The target is a RidA family protein from a Spirochaetota bacterium: MPIKHYNFDNLPKGGPYSHLVEAHGFLFISGVIPIDITKNVVIHDDIAKATELVLNNIKLIIENAGSTMQNIVKITVYLKDMEYFQQMNEIYKKFFPSNPPSRTCIGVADLPAGAPIEIDAIAIR

The starting binder is a nanobody, numbered sequentially along its chain rather than by an antibody scheme: EVQLVESGGGLVQTGDSLRLSCAASGSGGTYLTMAWFRQAPGKQRELVARVRFPDNTDYADFAKVRFTISRDTAKQTVYLQMSSLRPEDTAVYYCAVPYAGETYWGQGTQVTVSS

Folding the sequences together gives this model.
Amino acid sequence: MPIKHYNFDNLPKGGPYSHLVEAHGFLFISGVIPIDITKNVVIHDDIAKATELVLNNIKLIIENAGSTMQNIVKITVYLKDMEYFQQMNEIYKKFFPSNPPSRTCIGVADLPAGAPIEIDAIAIR
Amino acid sequence: EVQLVESGGGLVQTGDSLRLSCAASGSGGTYLTMAWFRQAPGKQRELVARVRFPDNTDYADFAKVRFTISRDTAKQTVYLQMSSLRPEDTAVYYCAVPYAGETYWGQGTQVTVSS
Repeated sequence: MPIKHYNFDNLPKGGPYSHLVEAHGFLFISGVIPIDITKNVVIHDDIAKATELVLNNIKLIIENAGSTMQNIVKITVYLKDMEYFQQMNEIYKKFFPSNPPSRTCIGVADLPAGAPIEIDAIAIR
Repeated sequence: EVQLVESGGGLVQTGDSLRLSCAASGSGGTYLTMAWFRQAPGKQRELVARVRFPDNTDYADFAKVRFTISRDTAKQTVYLQMSSLRPEDTAVYYCAVPYAGETYWGQGTQVTVSS
């Protein structure tokens, strides 16, 4: 089966990667940072809004590829500061009210464009 | 509000180099796009160079070989390195940032190149 690359014009892509790559029934979603295209900024100072924006963009990516958030099997959350963990979780749980995917959450030294959060995902078709 | 502060202009001779800087503030985040424009006396303002997240650059034809745009994302500062300057590069150079549907401009910095 061929490898399929998905890129979406309504989402920014600023490097040598695809928004989503499909192979063998798996969907690999590149890390998403909280880009607000309308304002032309990466959001830094509102972790709840940043988390919501990232997860909404992941939702758009996976749905445009023909799958759903319920088909996500793995989430990795990268936080610039672990003090964000509780606020991130309050938003995160709204996107996964039942049967949440497996998850790793780690604190990191830095993220692209100084983002406070980045999330990647693996899903099935 | 977006605030833009340009610096680095001045009077130089043909063949010299200059580095322009523009510090941006006021968004609560990192700007995706920052640009340099210039306006010579009696002419319309024209794009010189643009950088888009993460590091994609565009140049006007006159700038492609001699000018380099770059930025420091942590400082929200965009730079224009100008080399092999010519009298026709004499202009006010403006920093520009699109934000929330509007374009914000600095006050400009004068570059004057004598023959």

The site is a short target strand, Val41 to Ile43, and the loops around it. The binder's CDR1 runs alongside, making backbone hydrogen bonds from Gly28, Thr30 and Leu32 to the target's His44, Val42 and Asn40, respectively. CDR2 rests against the target's Gly14, Ile33, Ile35 and Ala113, while CDR3 meets Lys39 to Val41.

Every structure and outcome here is computed, and none is measured. Each candidate makes changes to the binder and is compared with the incumbent, the best design so far.

Is the L32R variant expected to keep, gain or lose binding?

Prediction: Likely to lose a great deal. The binder's Leu32 lies against the target's Ile35, Asn40 and Val41, and with arginine there the binder has no reliable placement. A long, charged side chain probably suits this largely greasy patch poorly.

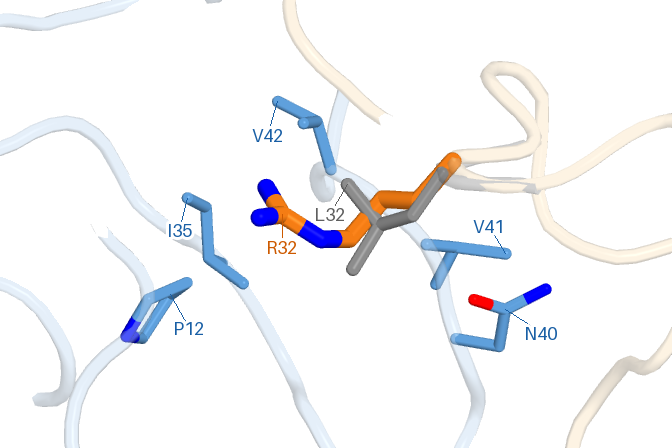
L32R laid onto the earlier pose near the target's Ile35, Asn40 and Val41, with the old side chain gray, the new one orange and target residues blue. Each close-up shows one of several predicted models, with close polar atoms joined by dashes; a bond that most other predictions lack is treated as absent in the text.

Relative to the incumbent, would F53R be expected to raise or lower binding?

Prediction: Lower it sharply. In CDR2, Phe53 covers the target's Ile33, Ile35 and Ala113, whereas the arginine variant finds no convincing position. These nonpolar side chains offer nothing to compensate a buried charge, which may explain the loss.

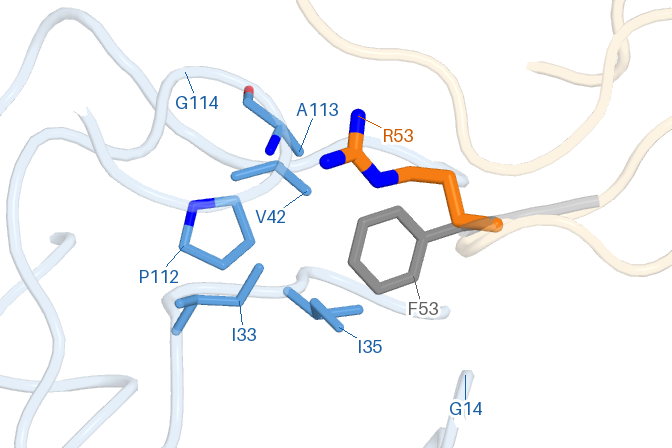
F53R laid onto the earlier pose, with the target's Ile33, Ile35 and Ala113.

Should I expect G29P+T30V+Y99R to boost binding?

Prediction: No, expect a decline. The binder's Thr30 hydrogen-bonds to the target's His44 and the backbone of Ala113, and valine has its shape but no hydroxyl. Proline also stiffens CDR1, and Arg99 brings positive charge near the target's Lys39. The new arrangement is uncertain, and any of the three could be responsible.

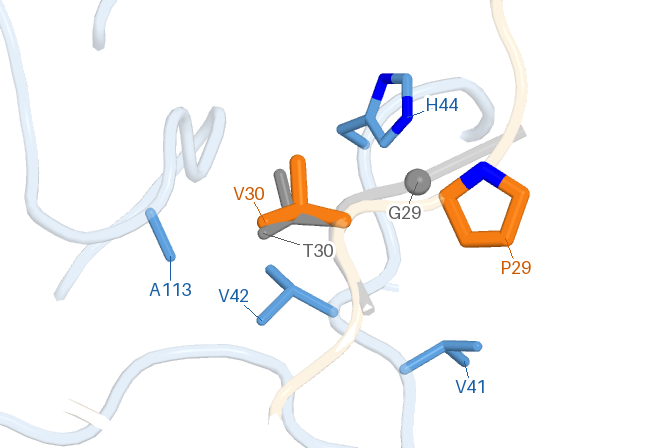
T30V and G29P beside the target's Val42, His44 and Ala113.

Would you expect Y99L+A100Y to help this binder engage the target?

Prediction: No, it should hinder engagement. In CDR3, Tyr99 leans on the target's Lys39 and Val41, and Ala100 pairs with the Lys39 backbone. Moving the ring one position along leaves no dependable pose, perhaps through lost packing at 99 or crowding at 100.

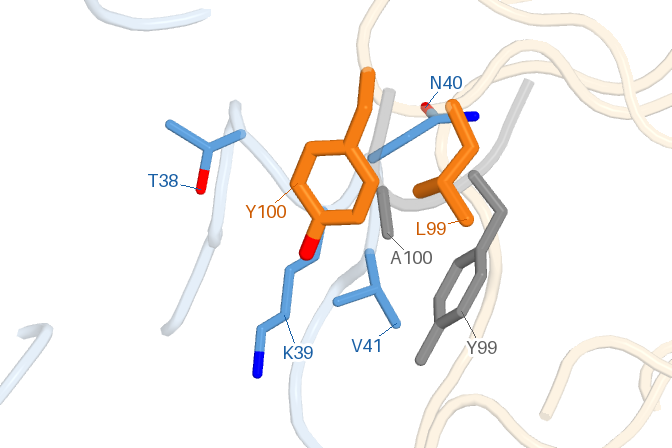
Y99L and A100Y with the target's Thr38 to Val41.

Up, down, or flat: predicted binding after G29L+T30W+T33N?

Prediction: Far down. The binder's Gly29 and Thr33 only graze the target, but Thr30 is tucked against its Val42, His44 and Ala113. Tryptophan may be too bulky there, though neither the unresolved pose nor the triple change can confirm that.

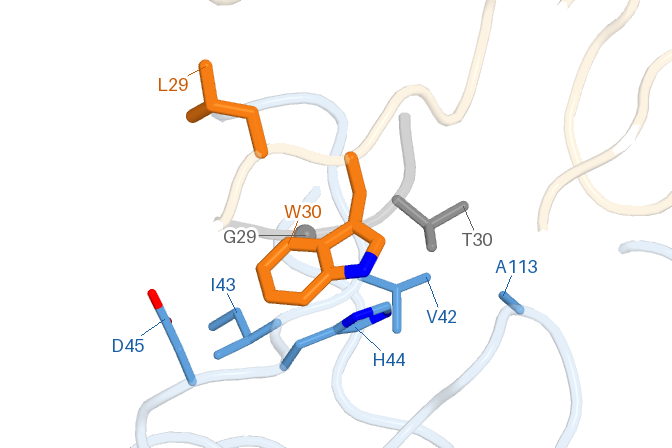
T30W and G29L laid onto the earlier pose, near the target's Val42, His44 and Ala113.

Suppose T30V+Y31F+P54F were present. Would this be predicted to make a poorer binder?

Prediction: Yes, a poorer one. Hydroxyls disappear from Thr30 and from Tyr31, which sits on the target's Val41, while a ring replaces Pro54 beside the target's Gly14. No trustworthy contacts emerge. A second decline involving T30V casts suspicion on that change without isolating it.

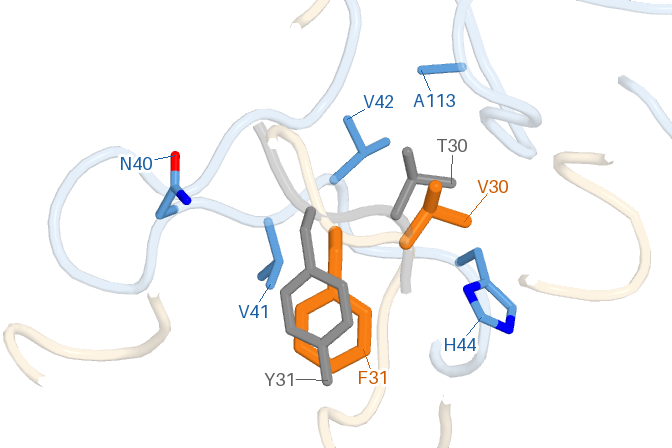
T30V and Y31F with the target's Val41, Val42, His44 and Ala113.

Is G29Q+T30I+Y31I expected to keep, gain or lose binding?

Prediction: Likely to lose binding. Isoleucine cannot supply Thr30's side-chain hydrogen bonding, nor Tyr31's flat face against the target's Val41, and glutamine reduces the flexibility at 29. The binder's position becomes unclear, so these explanations remain inferences.

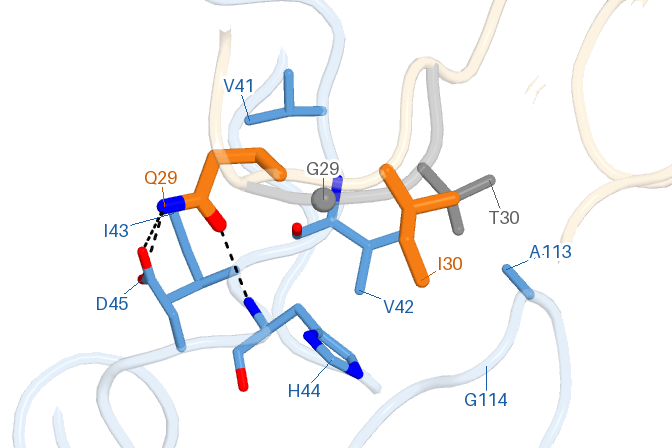
T30I and G29Q near the target's Val41 to Asp45 and Ala113.

Would T30L+P54H be expected to raise or lower binding against the incumbent?

Prediction: Lower it greatly. Leucine puts a larger, nonpolar group beside the target's His44, and histidine replaces the rigid proline touching the target's Gly14. No settled complex results. Every replacement of Thr30 has accompanied a decline, suggesting that a small, polar side chain matters here.

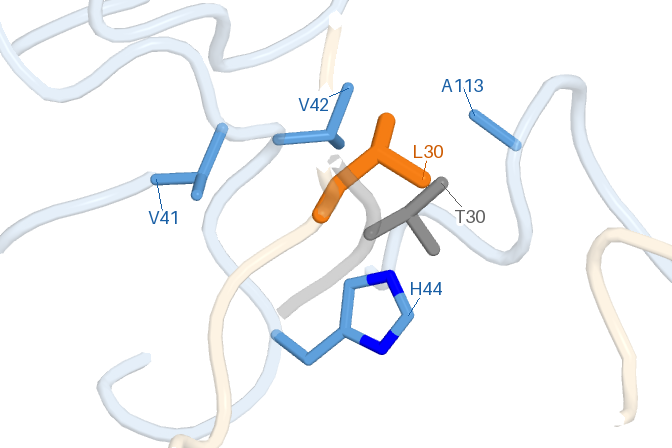
T30L laid onto the earlier pose, beside the target's Val42, His44 and Ala113.

Should I expect S27V+G28R+Y31K to boost binding?

Prediction: No, expect a steep decline. Ser27 hardly meets the target, but Gly28 bonds to its His44 backbone and Tyr31 covers its Val41. The variant cannot be placed with confidence. Arginine might disfavor a backbone shape that glycine adopts easily, and lysine is probably a poor partner for valine.

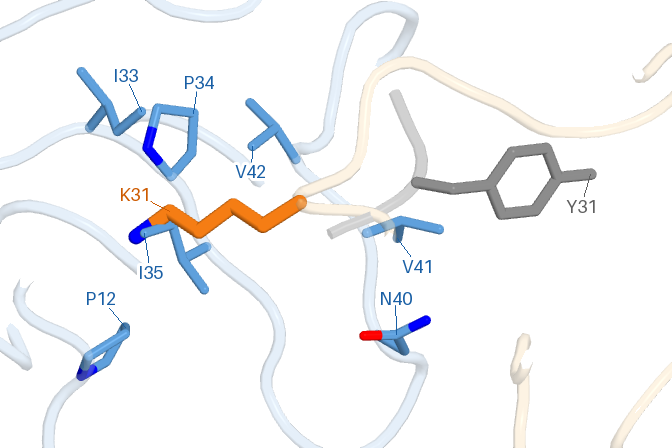
Y31K laid onto the earlier pose, with the target's Ile35, Asn40 and Val41.

Would you expect Y31F+N56D to help this binder engage the target?

Prediction: Yes, it should help. Phe31 keeps the ring but only brushes the target's Asn40 and Val41. In CDR2, Asn56 lightly touched the target's Gly14, and Asp56 has no persistent contact. These contacts do not explain the gain, and neither change can claim it alone. Both are carried forward in the new incumbent.

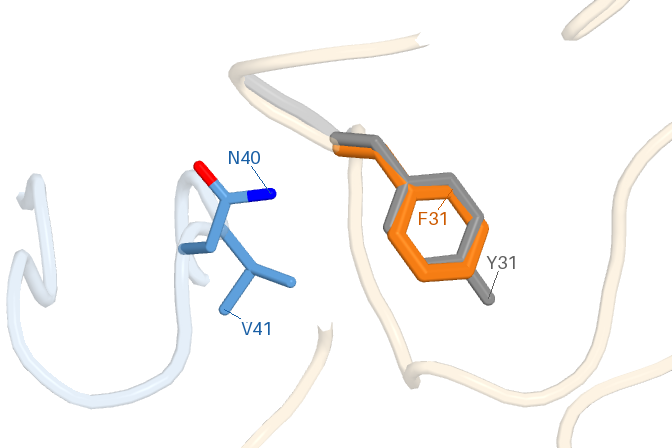
Y31F beside the target's Asn40 and Val41.

Up, down, or flat: predicted binding after Y99P?

Prediction: Down, by a wide margin. The ring that lay on the target's Lys39 and Val41 is gone, and so is any well-defined pose. Proline may also distort the neighboring backbone, where the binder's Pro98 and Ala100 make hydrogen bonds to the target.

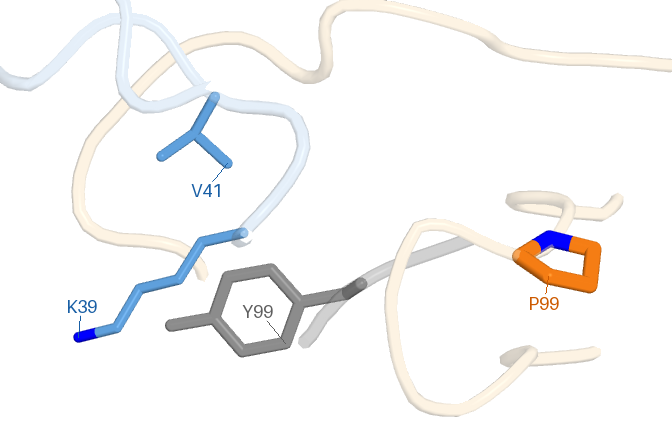
Y99P laid onto the earlier pose, with the target's Lys39 and Val41.

Suppose G28D+P98V+Y99T were present. Should we expect a poorer binder?

Prediction: Yes, a much poorer one. The incumbent's Gly28 makes backbone bonds with the target's His44 and Asp45, so aspartate could bring like charges together. In CDR3, valine may loosen the backbone that bonds to the target's Asn40, and threonine offers less surface than Tyr99. With the pose in doubt, the causes cannot be separated.

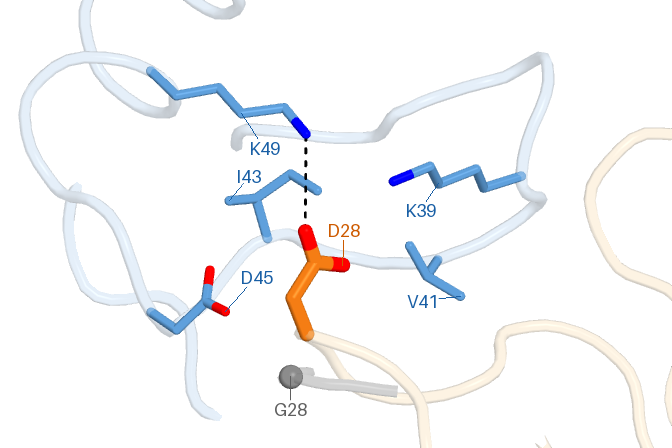
G28D near the target's Ile43, Asp45 and Lys49.

Is F31T+L32S+P54T expected to keep, gain or lose binding?

Prediction: Likely to lose heavily. Three nonpolar residues become small and polar, and no clear docking position survives. Leu32 has the most contact to give up, and serine probably cannot cover the target's Ile35 and Val41, consistent with a need for a hydrophobic side chain there.

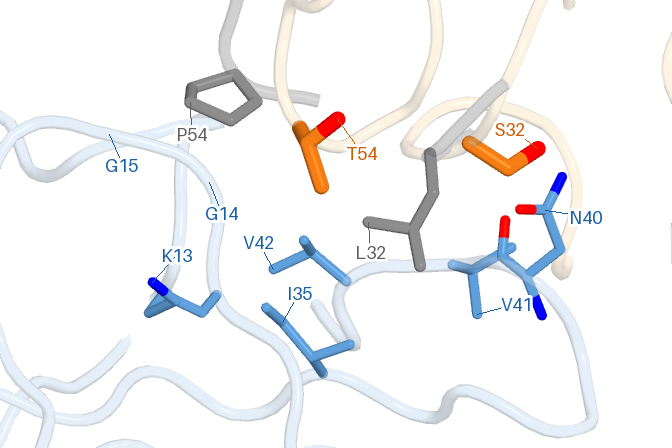
L32S and P54T laid onto the earlier pose, near the target's Gly14, Ile35 and Val41.

Relative to the incumbent, would G29P+F31P+D56N be expected to raise or lower binding?

Prediction: Lower it considerably. All three original residues have little or no target contact, yet the variant's placement is unreliable. The prolines flank Thr30 and plausibly bend the stretch of CDR1 that pairs with the target strand. Reverting position 56 could also contribute.

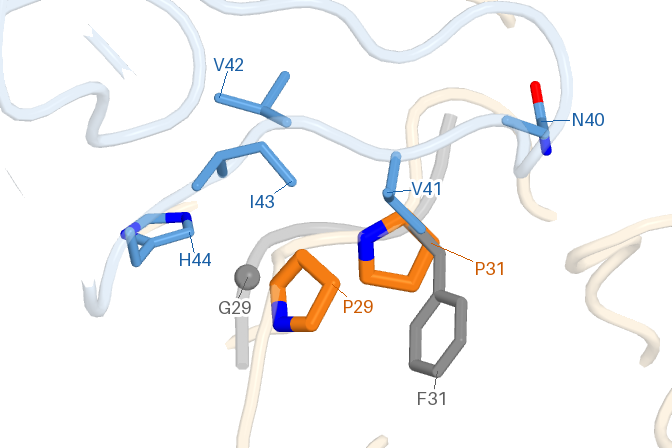
G29P and F31P alongside the target's Asn40 to His44.

Should I expect S27N+T33M+Y99K to boost binding?

Prediction: No, a large decline is likely. Ser27 and Thr33 only skim the target's Val41 and Asn40, while Lys99 trades aromatic packing for a positive charge near the target's Lys39. No credible pose shows which matters, but every candidate lacking Tyr99 has fared worse.

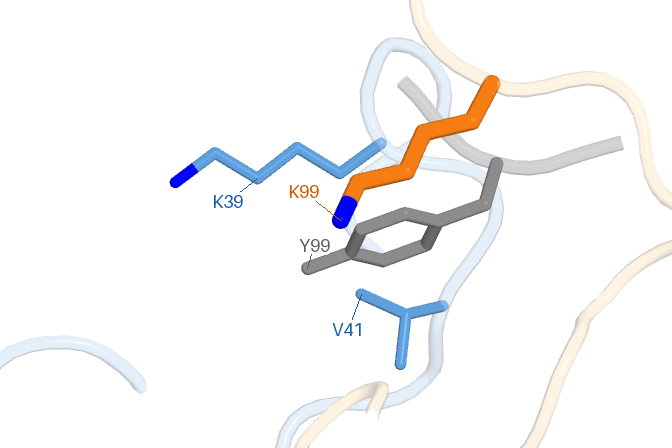
Y99K with the target's Lys39 and Val41.

Would you expect G29Y+R52K+P54F to help this binder engage the target?

Prediction: Yes, it should. Where Gly29 made only glancing contact, tyrosine lies on the target's Val41 and Ile43. Phe54 keeps proline's contact with the target's Gly14 and extends to Tyr17 and Pro112. Neither arginine nor lysine at 52 touches the target consistently. Meanwhile, the binder's Thr30 gains packing on His44 but loses its hold on Ala113, as does Phe53.

The added aromatic surface plausibly outweighs those losses, though no change is isolated. P54F also appeared in an earlier decline, alongside T30V, so its effect may depend on its company. All three changes join the incumbent.

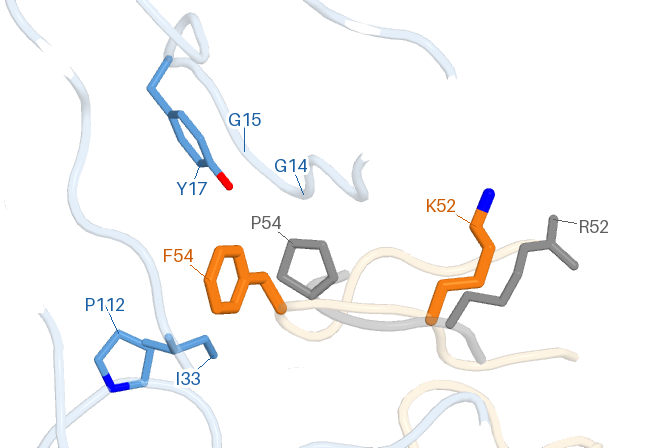
P54F and R52K near the target's Gly14, Tyr17, Ile33 and Pro112.

Up, down, or flat: predicted binding after G101K?

Prediction: Far up. In CDR3, Gly101 just reached the target's Thr38, and Lys101 makes no lasting contact. Elsewhere, the binder's Thr30 regains its hydrogen bond to the Ala113 backbone, Leu32 reaches the target's Pro12, and Ala100 adds a bond to Asn40. Phe31 and Ala100 lose packing on Val41 and Lys39, respectively. The benefit seems indirect, perhaps because replacing glycine steadies the loop. The change is kept.

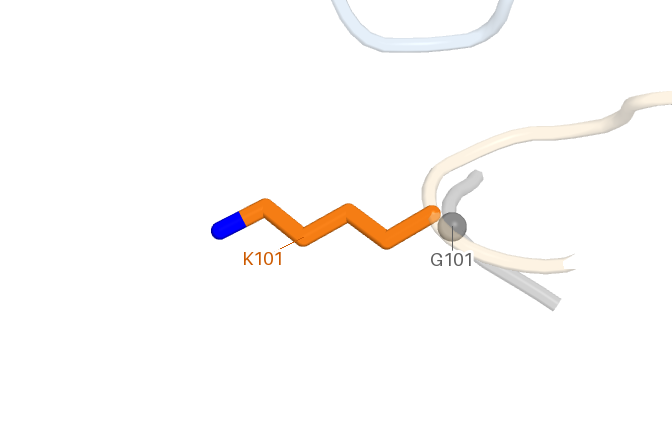
G101K, with no target residue close enough to be drawn.

The best design overall carries G29Y+Y31F+R52K+P54F+N56D+G101K: EVQLVESGGGLVQTGDSLRLSCAASGSGYTFLTMAWFRQAPGKQRELVARVKFFDDTDYADFAKVRFTISRDTAKQTVYLQMSSLRPEDTAVYYCAVPYAKETYWGQGTQVTVSS

It is predicted to bind far better than the starting nanobody, with moderate confidence in the interface. In this complex, Lys52 touches the target's Gly14, and both Phe54 and Asp56 make backbone hydrogen bonds with it.

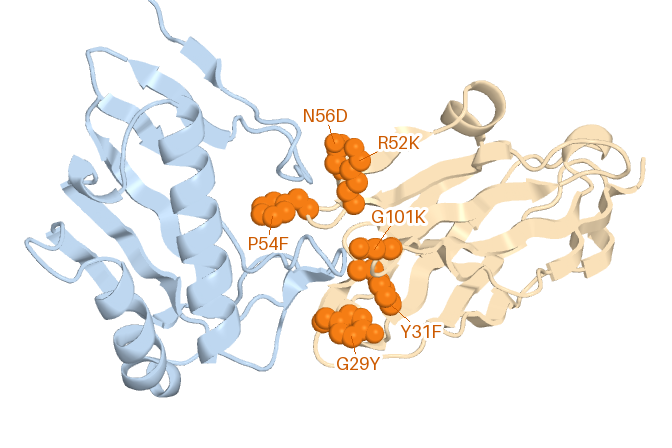
The whole final complex, with the target pale blue, the binder pale orange and side chains differing from the start as orange spheres.

For this target, the predictions favor a binder whose backbone pairs with Lys39, Asn40, Val42 and His44, through binder positions 100, 32, 30 and 28. They favor keeping glycine at 28 and a small hydrogen-bonding threonine at 30, although those positions were only changed alongside others. The firmest side-chain evidence supports hydrophobic Leu32 and Phe53 over the target's Ile35 and its neighbors, and Tyr99 against Lys39 and Val41. Aromatic rings at 29 and 54 appear to extend the interface, and lysine is favored over glycine at 101 despite making no steady contact. The changes to avoid are arginine at 32 or 53, proline at 99 and, more tentatively, prolines within the paired stretch of CDR1 or loss of the ring at 31.